The site on the PTS sugar transporter subunit IIB from Bacillales posed a problem of mixed chemistry. Greasy side chains lay close to acids, a lysine and polar loops, so a binder had to cover nonpolar surface without stranding the charged groups beside it. The binder here was a nanobody of 125 residues. All structures and outcomes below were predicted rather than measured, and real binding may differ.

Target sequence: MNTILVATSTSENKMNTVADKIRNYCQAENIEAEVIASNVYKADLEEISPAVIVLLGQNVLETDIPIVDGVPFMTTIGENEAFQQIQSHLHT

Starting nanobody: QVQLVESGGGVVQPGRSLRLSCAASGSSGPLVAEGWYRQAPGKQRELVASIYFWFDETNYADSVKGRFTISRDNSKNTMYLQMNSLKPEDTAVYYCYAVYQPSDDPDDDDYPAYWGQGTQVTVSS

Co-folded model of the target and the binder:
């Protein structure tokens, strides 16, 4: 129902690790969300219809879907603040 | 490898201003993010301000919005934190950090982060 898309415009090496971190945050907060990881060039945003996109790399998307900078999850700096931004876009 | 050196800390009275500097030296890939954390005695680290260059995005903790301004001088490779209207609760050790993109291996997306050693800011009446 709530879908979080972890999208990368760079290497795909980190996207699944970031997705796992976000899943762990969701579990810790008792948030039901599906987390999907994909390359921005492969993702079908209309089919996925995410509530929020967590973007790894430069923003190359033109979409009305909310975008959160995913760099904090790759560096462990600012993870809590980034997750709060993600959470603000989810429907309960 | 990159070295970060903070400066500009000190002891000031409430309501005064300080400007912190974080000068970077050395070489690495392009700068992706940088910012300031602070840690007061007996408290956890708090993210104060950050710049994310890929999104051209600047963020501040709610406790400092409207009082603190983060900025950068690319010619000096130096980041600043202008701290106005200082309060006793701003007392902390302030650490700068910077995150760089790897420069030599497209399969290596470890984003190395570097930290300064910290500068003390004390706001005391």
């Amino acid at each position: 129902m709530n879908t979080i898309l972890v999208a990368t415009s760079t290497s795909e090496n980190k996207m699944n690790t970031v997705a796992d971190k976000i899943r762990n945050y969701c579990q810790a907060e008792n948030i039901e969300a599906e987390v999907i990881a994909s390359n921005v060039y492969k993702a079908d945003l209309e089919e996925i219809s995410p509530a929020v996109i967590v973007l790894l790399g430069q923003n190359v998307l033109e979409t009305d879907i909310p975008i959160v900078d995913g760099v904090p999850f790759m560096t462990t700096i600012g993870e809590n603040e980034a997750f709060q931004q993600i959470q603000s876009h989810l429907h309960t | 490898q990159v070295q970060l050196v903070e400066s500009g800390g000190g002891v000031v009275q409430p309501g005064r201003s300080l400007r912190l500097s974080c000068a970077a030296s050395g070489s690495s890939g392009p700068l992706v993010a940088e910012g300031w954390y602070r840690q007061a005695p007996g408290k956890q680290r708090e993210l104060v301000a950050s710049i994310y260059f890929w999104f051209d995005e600047t963020n501040y903790a709610d406790s400092v919005k409207g009082r603190f301004t983060i900025s950068r001088d690319n010619s000096k490779n130096t980041m600043y934190l202008q701290m106005n209207s200082l309060k006793p609760e701003d007392t902390a050790v302030y650490y700068c950090y910077a995150v760089y993109q790897p420069s030599d291996d497209p399969d290596d997306d470890d984003y190395p982060a570097y930290w300064g050693q910290g500068t003390q800011v004390t706001v005391s009446s």

Residues are numbered sequentially along each chain, not by an antibody scheme. At the start, the nanobody's CDR2 loop lay against the target's L55 to N59 and I67 to P72. Its framework residues Y37 and W115 joined Y97 of CDR3 around target I77, while a run of CDR3 aspartates reached target N13 and K14. Each step mutated the working design, the best so far, and was judged against it.

## Step 1: F55R

F55R, in CDR2, was computed to be favorable. The phenylalanine had touched target L55, N59, I67 and D69. Arginine kept all but D69, and the nanobody's neighboring W54 gained contact with target L56 and D69. A polar side chain may suit this partly acidic surface better, although no salt bridge appeared. R55 entered the working design.

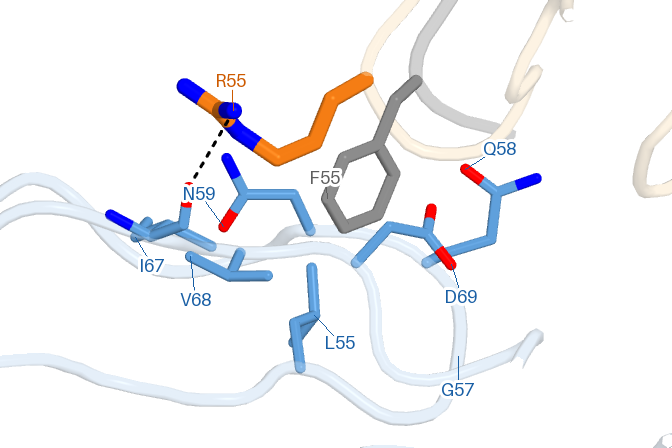
F55R near target L55, N59, I67 and D69, with the old side chain in gray, the new in orange and target residues in blue. The close-ups each come from a single predicted structure, whose polar contacts are dashed; the text counts only contacts that most of the models share.

## Step 2: R55F+V99L

R55F+V99L was computed to be strongly unfavorable. The nanobody could no longer be placed reliably on the target. Because the starting design had docked with F55, suspicion fell on the CDR3 change. V99 had rested against target T75, where the longer leucine may not have fitted.

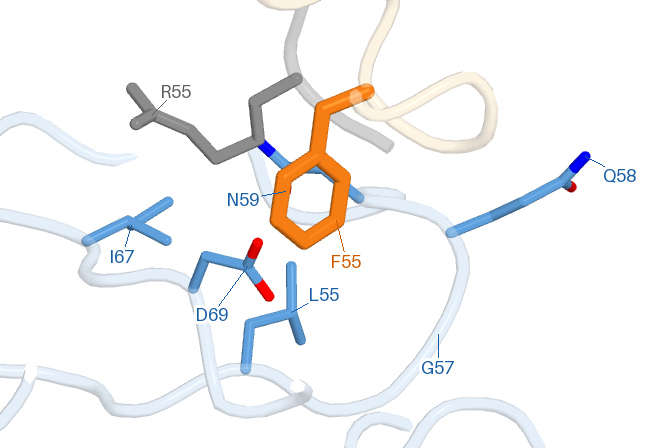
R55F beside target L55, N59, I67 and D69.

## Step 3: V32L+D108W

Combining V32L in CDR1 with D108W in CDR3 came out as strongly unfavorable in the computation. V32 had touched target V71, whereas D108 had no stable partner. Both mutations added bulk, but no dependable complex emerged to show whether either caused crowding.

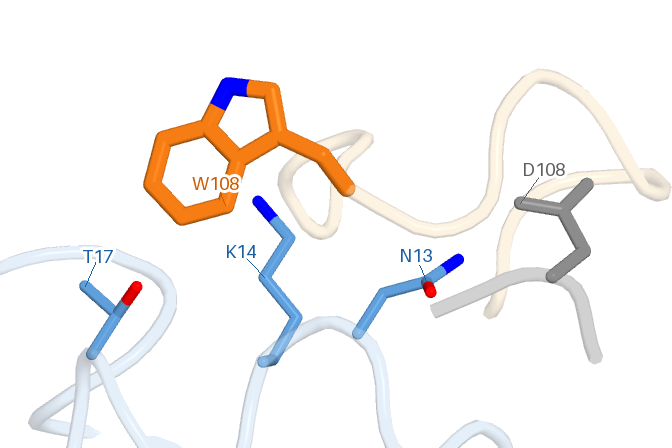
D108W near target N13, K14 and T17, with the variant laid onto the earlier design's pose.

## Step 4: P102V

The CDR3 mutation P102V was computed to be favorable. Neither proline nor valine made lasting contact with the target, but the loop's contacts changed further along. D108 formed a salt bridge with target K14, and D109 left that lysine to hydrogen-bond with target T10. Proline restricts the backbone, so removing it may have let the acids settle differently. The working design now carried F55R+P102V.

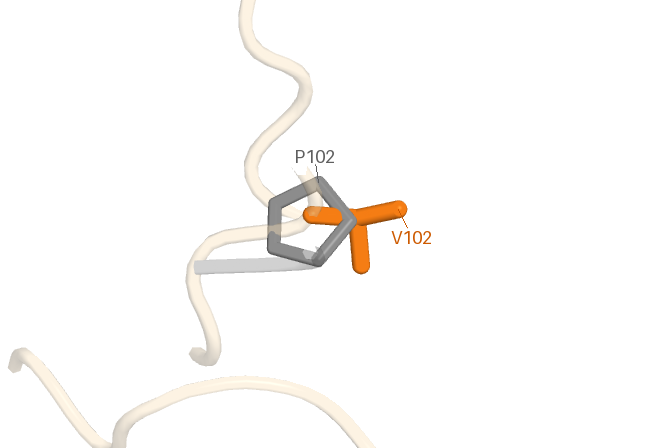
P102V, with no target residue close enough to be drawn.

## Step 5: Y52I+W54F

For Y52I+W54F, both in CDR2, the computed effect was strongly unfavorable. Y52 had covered target D69, V71 and P72, and W54 had spanned target L56, G57, Q58, V71 and M74. With both side chains made smaller, no credible binding arrangement remained. Lost surface coverage was a plausible cause, though it could not be assigned to either mutation.

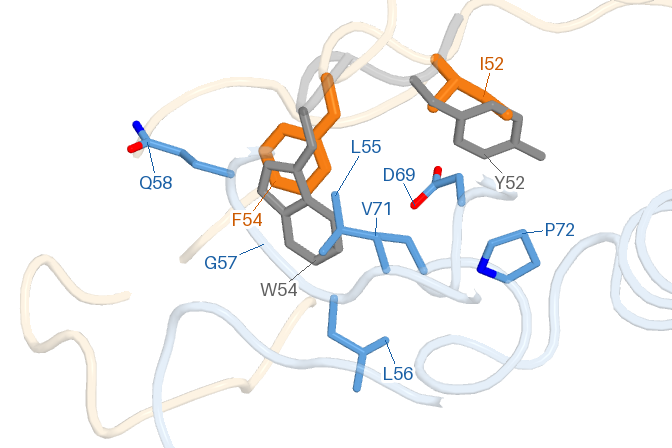
Y52I+W54F among target L56, G57, Q58, D69, V71 and P72.

## Step 6: Y52D

Y52D on its own was computed to be highly unfavorable. It left the nanobody's position uncertain. Aspartate removed the ring lying against target V71 and P72 and would have put a negative charge near target D69, probably combining poorer packing with repulsion.

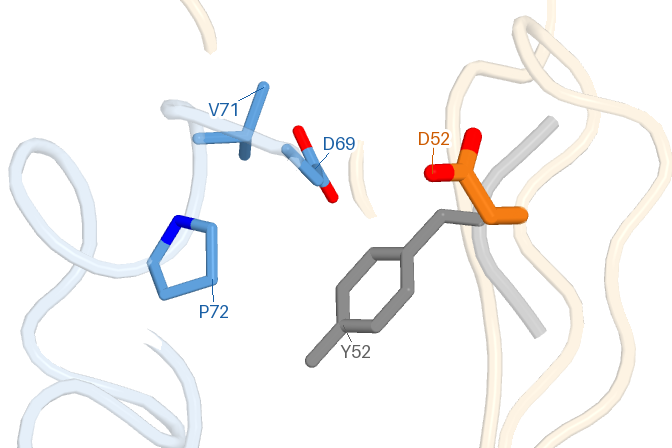
Y52D next to target D69, V71 and P72.

## Step 7: Y97I

The computation found Y97I, at the base of CDR3, strongly unfavorable. The tyrosine had lain against target I77, and with isoleucine no reliable complex formed. Being hydrophobic was evidently not enough, perhaps because a short, branched side chain cannot replace the broad face of a ring.

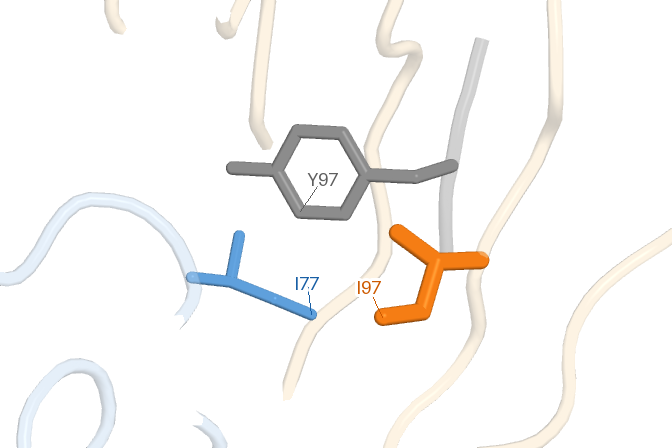
Y97I beside target I77.

## Step 8: D107V

D107V in CDR3 was computed to be unfavorable. Aspartate had only grazed target S11 and N13, and valine made similarly faint contact with target T10. However, the nanobody's D108 lost its salt bridge to target K14. A residue with little contact of its own may still help position its neighbor.

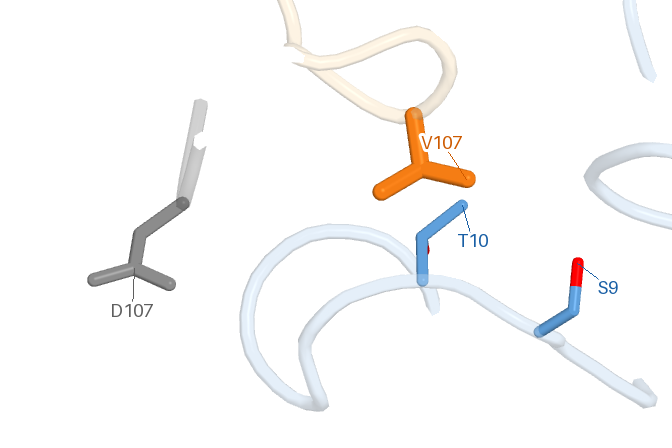
D107V near target S9 and T10, with the old binder laid onto the new pose.

## Step 9: D108G+Y111F

Together, the CDR3 mutations D108G+Y111F gave an unfavorable computed result. D108 had touched and hydrogen-bonded to target N13 while pairing with target K14. Glycine did none of this, although D109 moved against the lysine. F111 still met target M74, as tyrosine had. The contacts pointed toward the missing acid, but a cost from losing the tyrosine hydroxyl could not be excluded.

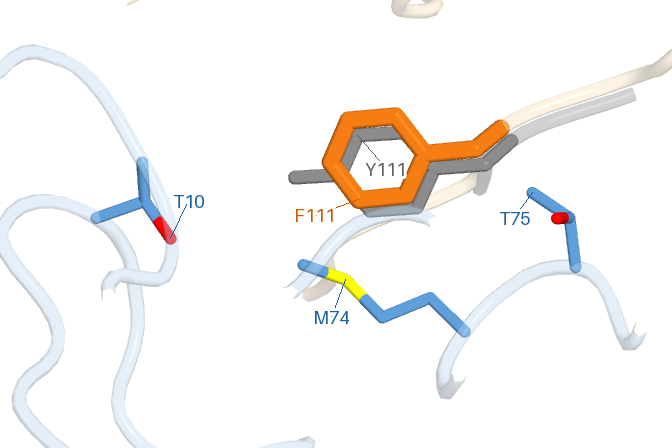
Y111F near target T10, M74 and T75.

## Step 10: D109S

D109S was also computed to be unfavorable. The aspartate's hydrogen bond to target T10 gave way to one from the serine backbone to target K14, and the salt bridge from D108 disappeared. Serine was polar but shorter and uncharged, and apparently did not hold this stretch of CDR3 in the same way.

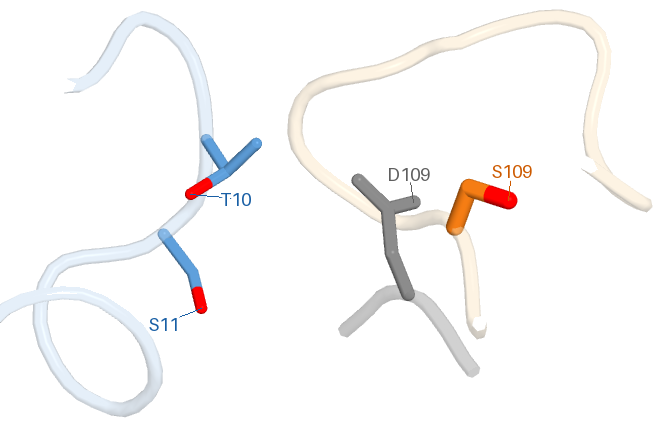
D109S beside target T10 and S11.

## Step 11: F53P

In CDR2, F53P was computed to be strongly unfavorable. Neither residue steadily touched the target, yet neighboring W54 lost target M74. In CDR3, D108 lost its salt bridge and D109 traded target T10 for contact with K14. Proline may have distorted the backbone between Y52 and W54, or the missing ring may have supported the loop.

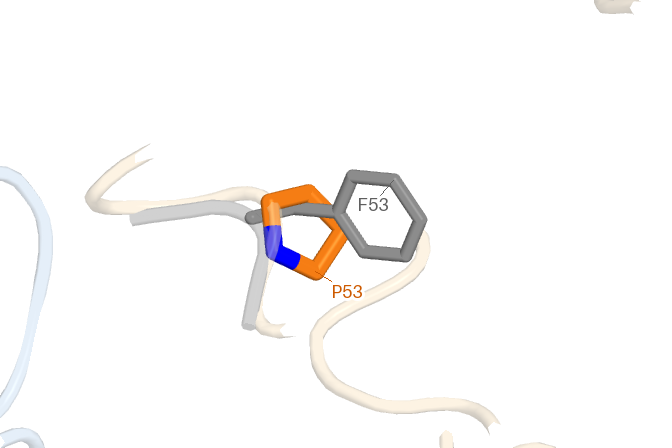
F53P, with no target residue near enough to be shown.

## Step 12: Y111M

An unfavorable effect was computed for Y111M in CDR3. Methionine kept target M74 and added T75. Meanwhile, the backbone of P106 hydrogen-bonded to target S11, and D109 met target K14 and M74. These gains came with the loss of the salt bridge from D108, suggesting that new contacts did not compensate for a rearranged loop.

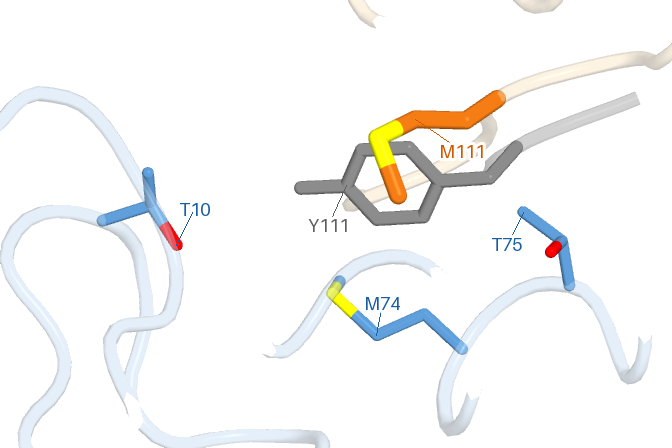
Y111M near target T10, M74 and T75.

## Step 13: Y97R+D109I

The CDR3 pair Y97R+D109I was computed to be highly unfavorable. R97 still touched target I77 and hydrogen-bonded to target T76, while I109 exchanged the hydrogen bond to target T10 for packing against N13, K14 and M74. The whole nanobody shifted. Its R55 gained a salt bridge to target D69, but V32 lost target V71, and Y37 lost both target I77 and its hydrogen bond to the G78 backbone. The new interactions apparently could not replace those of the original orientation.

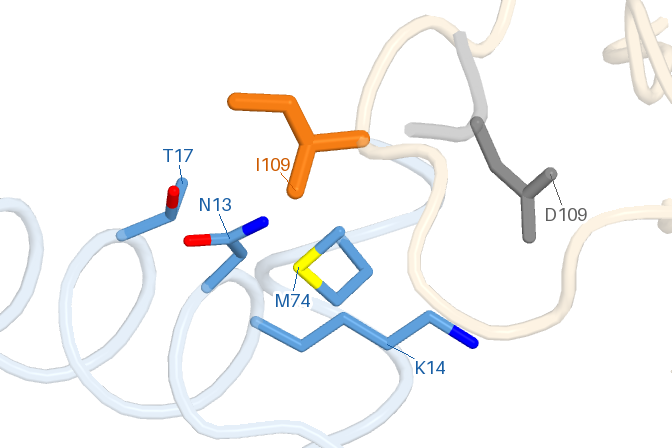
D109I near target N13, K14, T17 and M74, with the old binder laid onto the new pose.

## Step 14: Y52M

Y52M was unfavorable by computation. Methionine retained target D69 and P72 but not V71, and in CDR3 the D108 salt bridge was lost. A long nonpolar side chain seemed to replace part of the ring's coverage, which could explain why it cost less than aspartate had.

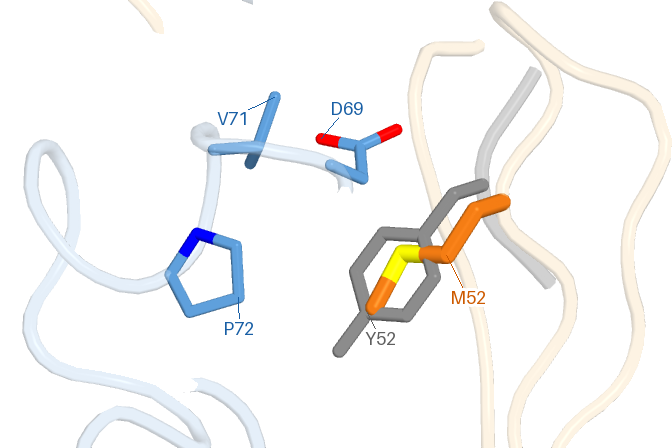
Y52M against target D69, V71 and P72.

## Step 15: Y52R

Y52R was computed to be strongly unfavorable. Arginine formed a salt bridge with target D69 but gave up target V71 and P72. Nearby, the nanobody's W54 lost target L56 and M74, and its R55 lost target L55 while gaining D69. Matching the acid's charge was apparently worth less than covering the nonpolar surface around it.

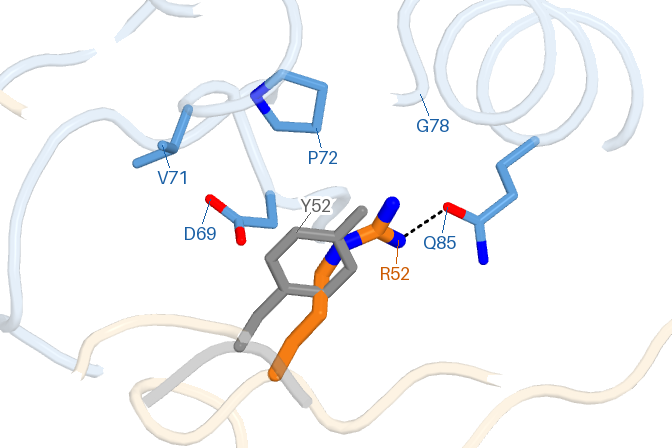
Y52R near target D69, V71, P72, G78 and Q85.

## Step 16: A33F

The computed effect of A33F in CDR1 was strongly unfavorable. Alanine had just brushed target V71, and with phenylalanine the nanobody had no well-defined placement. That light contact probably did not signal room for a ring.

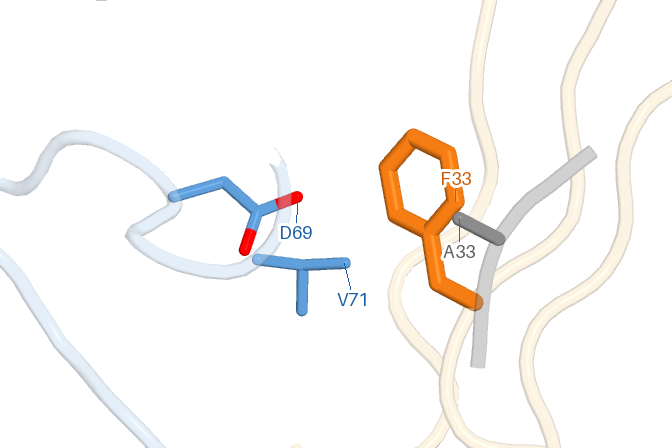
A33F near target D69 and V71.

## Step 17: Y97F+D107G

Y97F+D107G, both in CDR3, was computed to be unfavorable. F97 preserved the contact with target I77, consistent with a ring suiting that spot. G107 replaced a faint contact with a backbone-to-backbone hydrogen bond to target N13, and D110 took over from D108 in pairing with target K14. The contacts did not clearly explain the decline or show which mutation caused it.

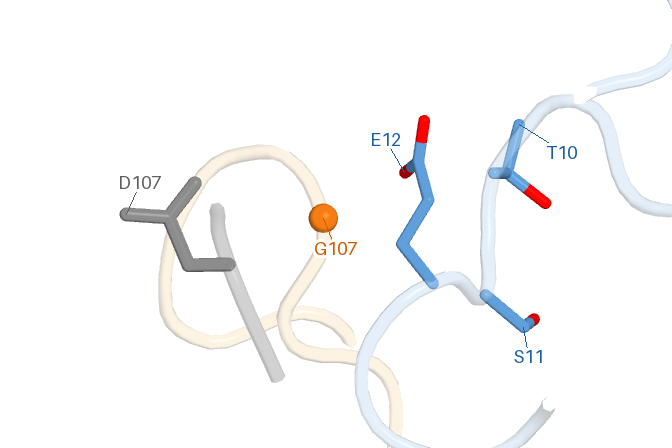
D107G beside target T10, S11 and E12.

## Step 18: V99S+D109Y

The computation rated V99S+D109Y in CDR3 unfavorable. Serine still touched target T75, while Y109 swapped the hydrogen bond to target T10 for one from its backbone to target K14. The nanobody's R55 gained target D69 and its A113 gained target I77, but D108 lost its salt bridge. This resembled D109S, although V99S may also have contributed.

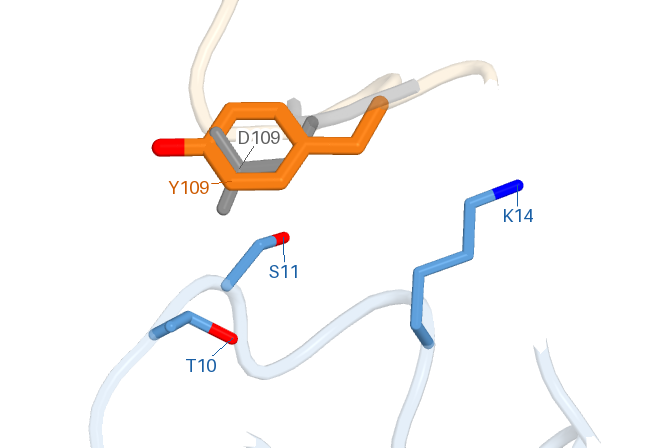
D109Y near target T10, S11 and K14.

## Step 19: R55T+E57T

In CDR2, R55T+E57T was computed to be strongly favorable. R55 had touched target L55, N59 and I67 and hydrogen-bonded to the I67 backbone. T55 kept target L55 and turned to target D69, hydrogen-bonding through both side chain and backbone. The nanobody's E57 had held a negative charge near that same acid, whereas neutral T57 only brushed it. W54 also gained a backbone-to-backbone hydrogen bond with target N59, and the nanobody's own N59 met target Q85.

Relieved repulsion and better hydrogen bonding were both plausible explanations, and neither mutation was tested alone. Both joined the working design.

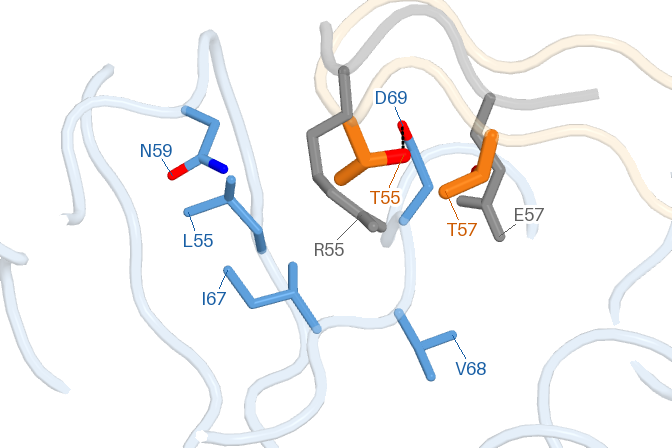
R55T+E57T beside target L55, N59, I67, V68 and D69.

## What the target asks of a binder

The best design overall carried F55T+E57T+P102V. It was computed to be far more favorable than the start, with a confidently predicted interface.

Final nanobody: QVQLVESGGGVVQPGRSLRLSCAASGSSGPLVAEGWYRQAPGKQRELVASIYFWTDTTNYADSVKGRFTISRDNSKNTMYLQMNSLKPEDTAVYYCYAVYQVSDDPDDDDYPAYWGQGTQVTVSS

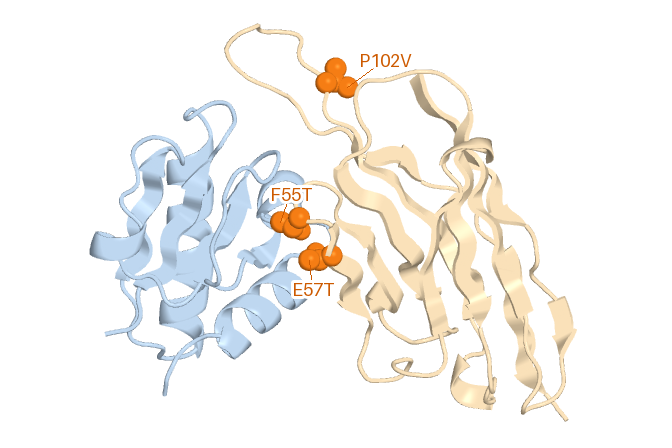
The whole final complex, with the target in pale blue, the nanobody in pale orange and side chains that differ from the start as orange spheres.

The predictions favored broad aromatic side chains over the target's nonpolar patches: Y52 on target P72, W54 across target L56 to Q58, V71 and M74, Y111 on target M74, and Y97 on target I77 alongside framework Y37 and W115. Compact residues remained at nanobody positions 32 and 33, near target V71, and at 99, against target T75.

The two charged spots called for different treatment. Near target D69, the predictions favored small, neutral hydrogen-bonding residues, with threonine at nanobody positions 55 and 57. Near target T10 to K14, they favored keeping the aspartates at 107 to 109, with D108 paired to the lysine and valine instead of proline further back at 102.

They argued against acids beside target D69, extra bulk at nanobody position 33 and probably 99, proline at 53, and trading an aromatic ring for a salt bridge or a flexible chain. Added contacts were a poor guide when they came at the expense of those already holding the nanobody in place.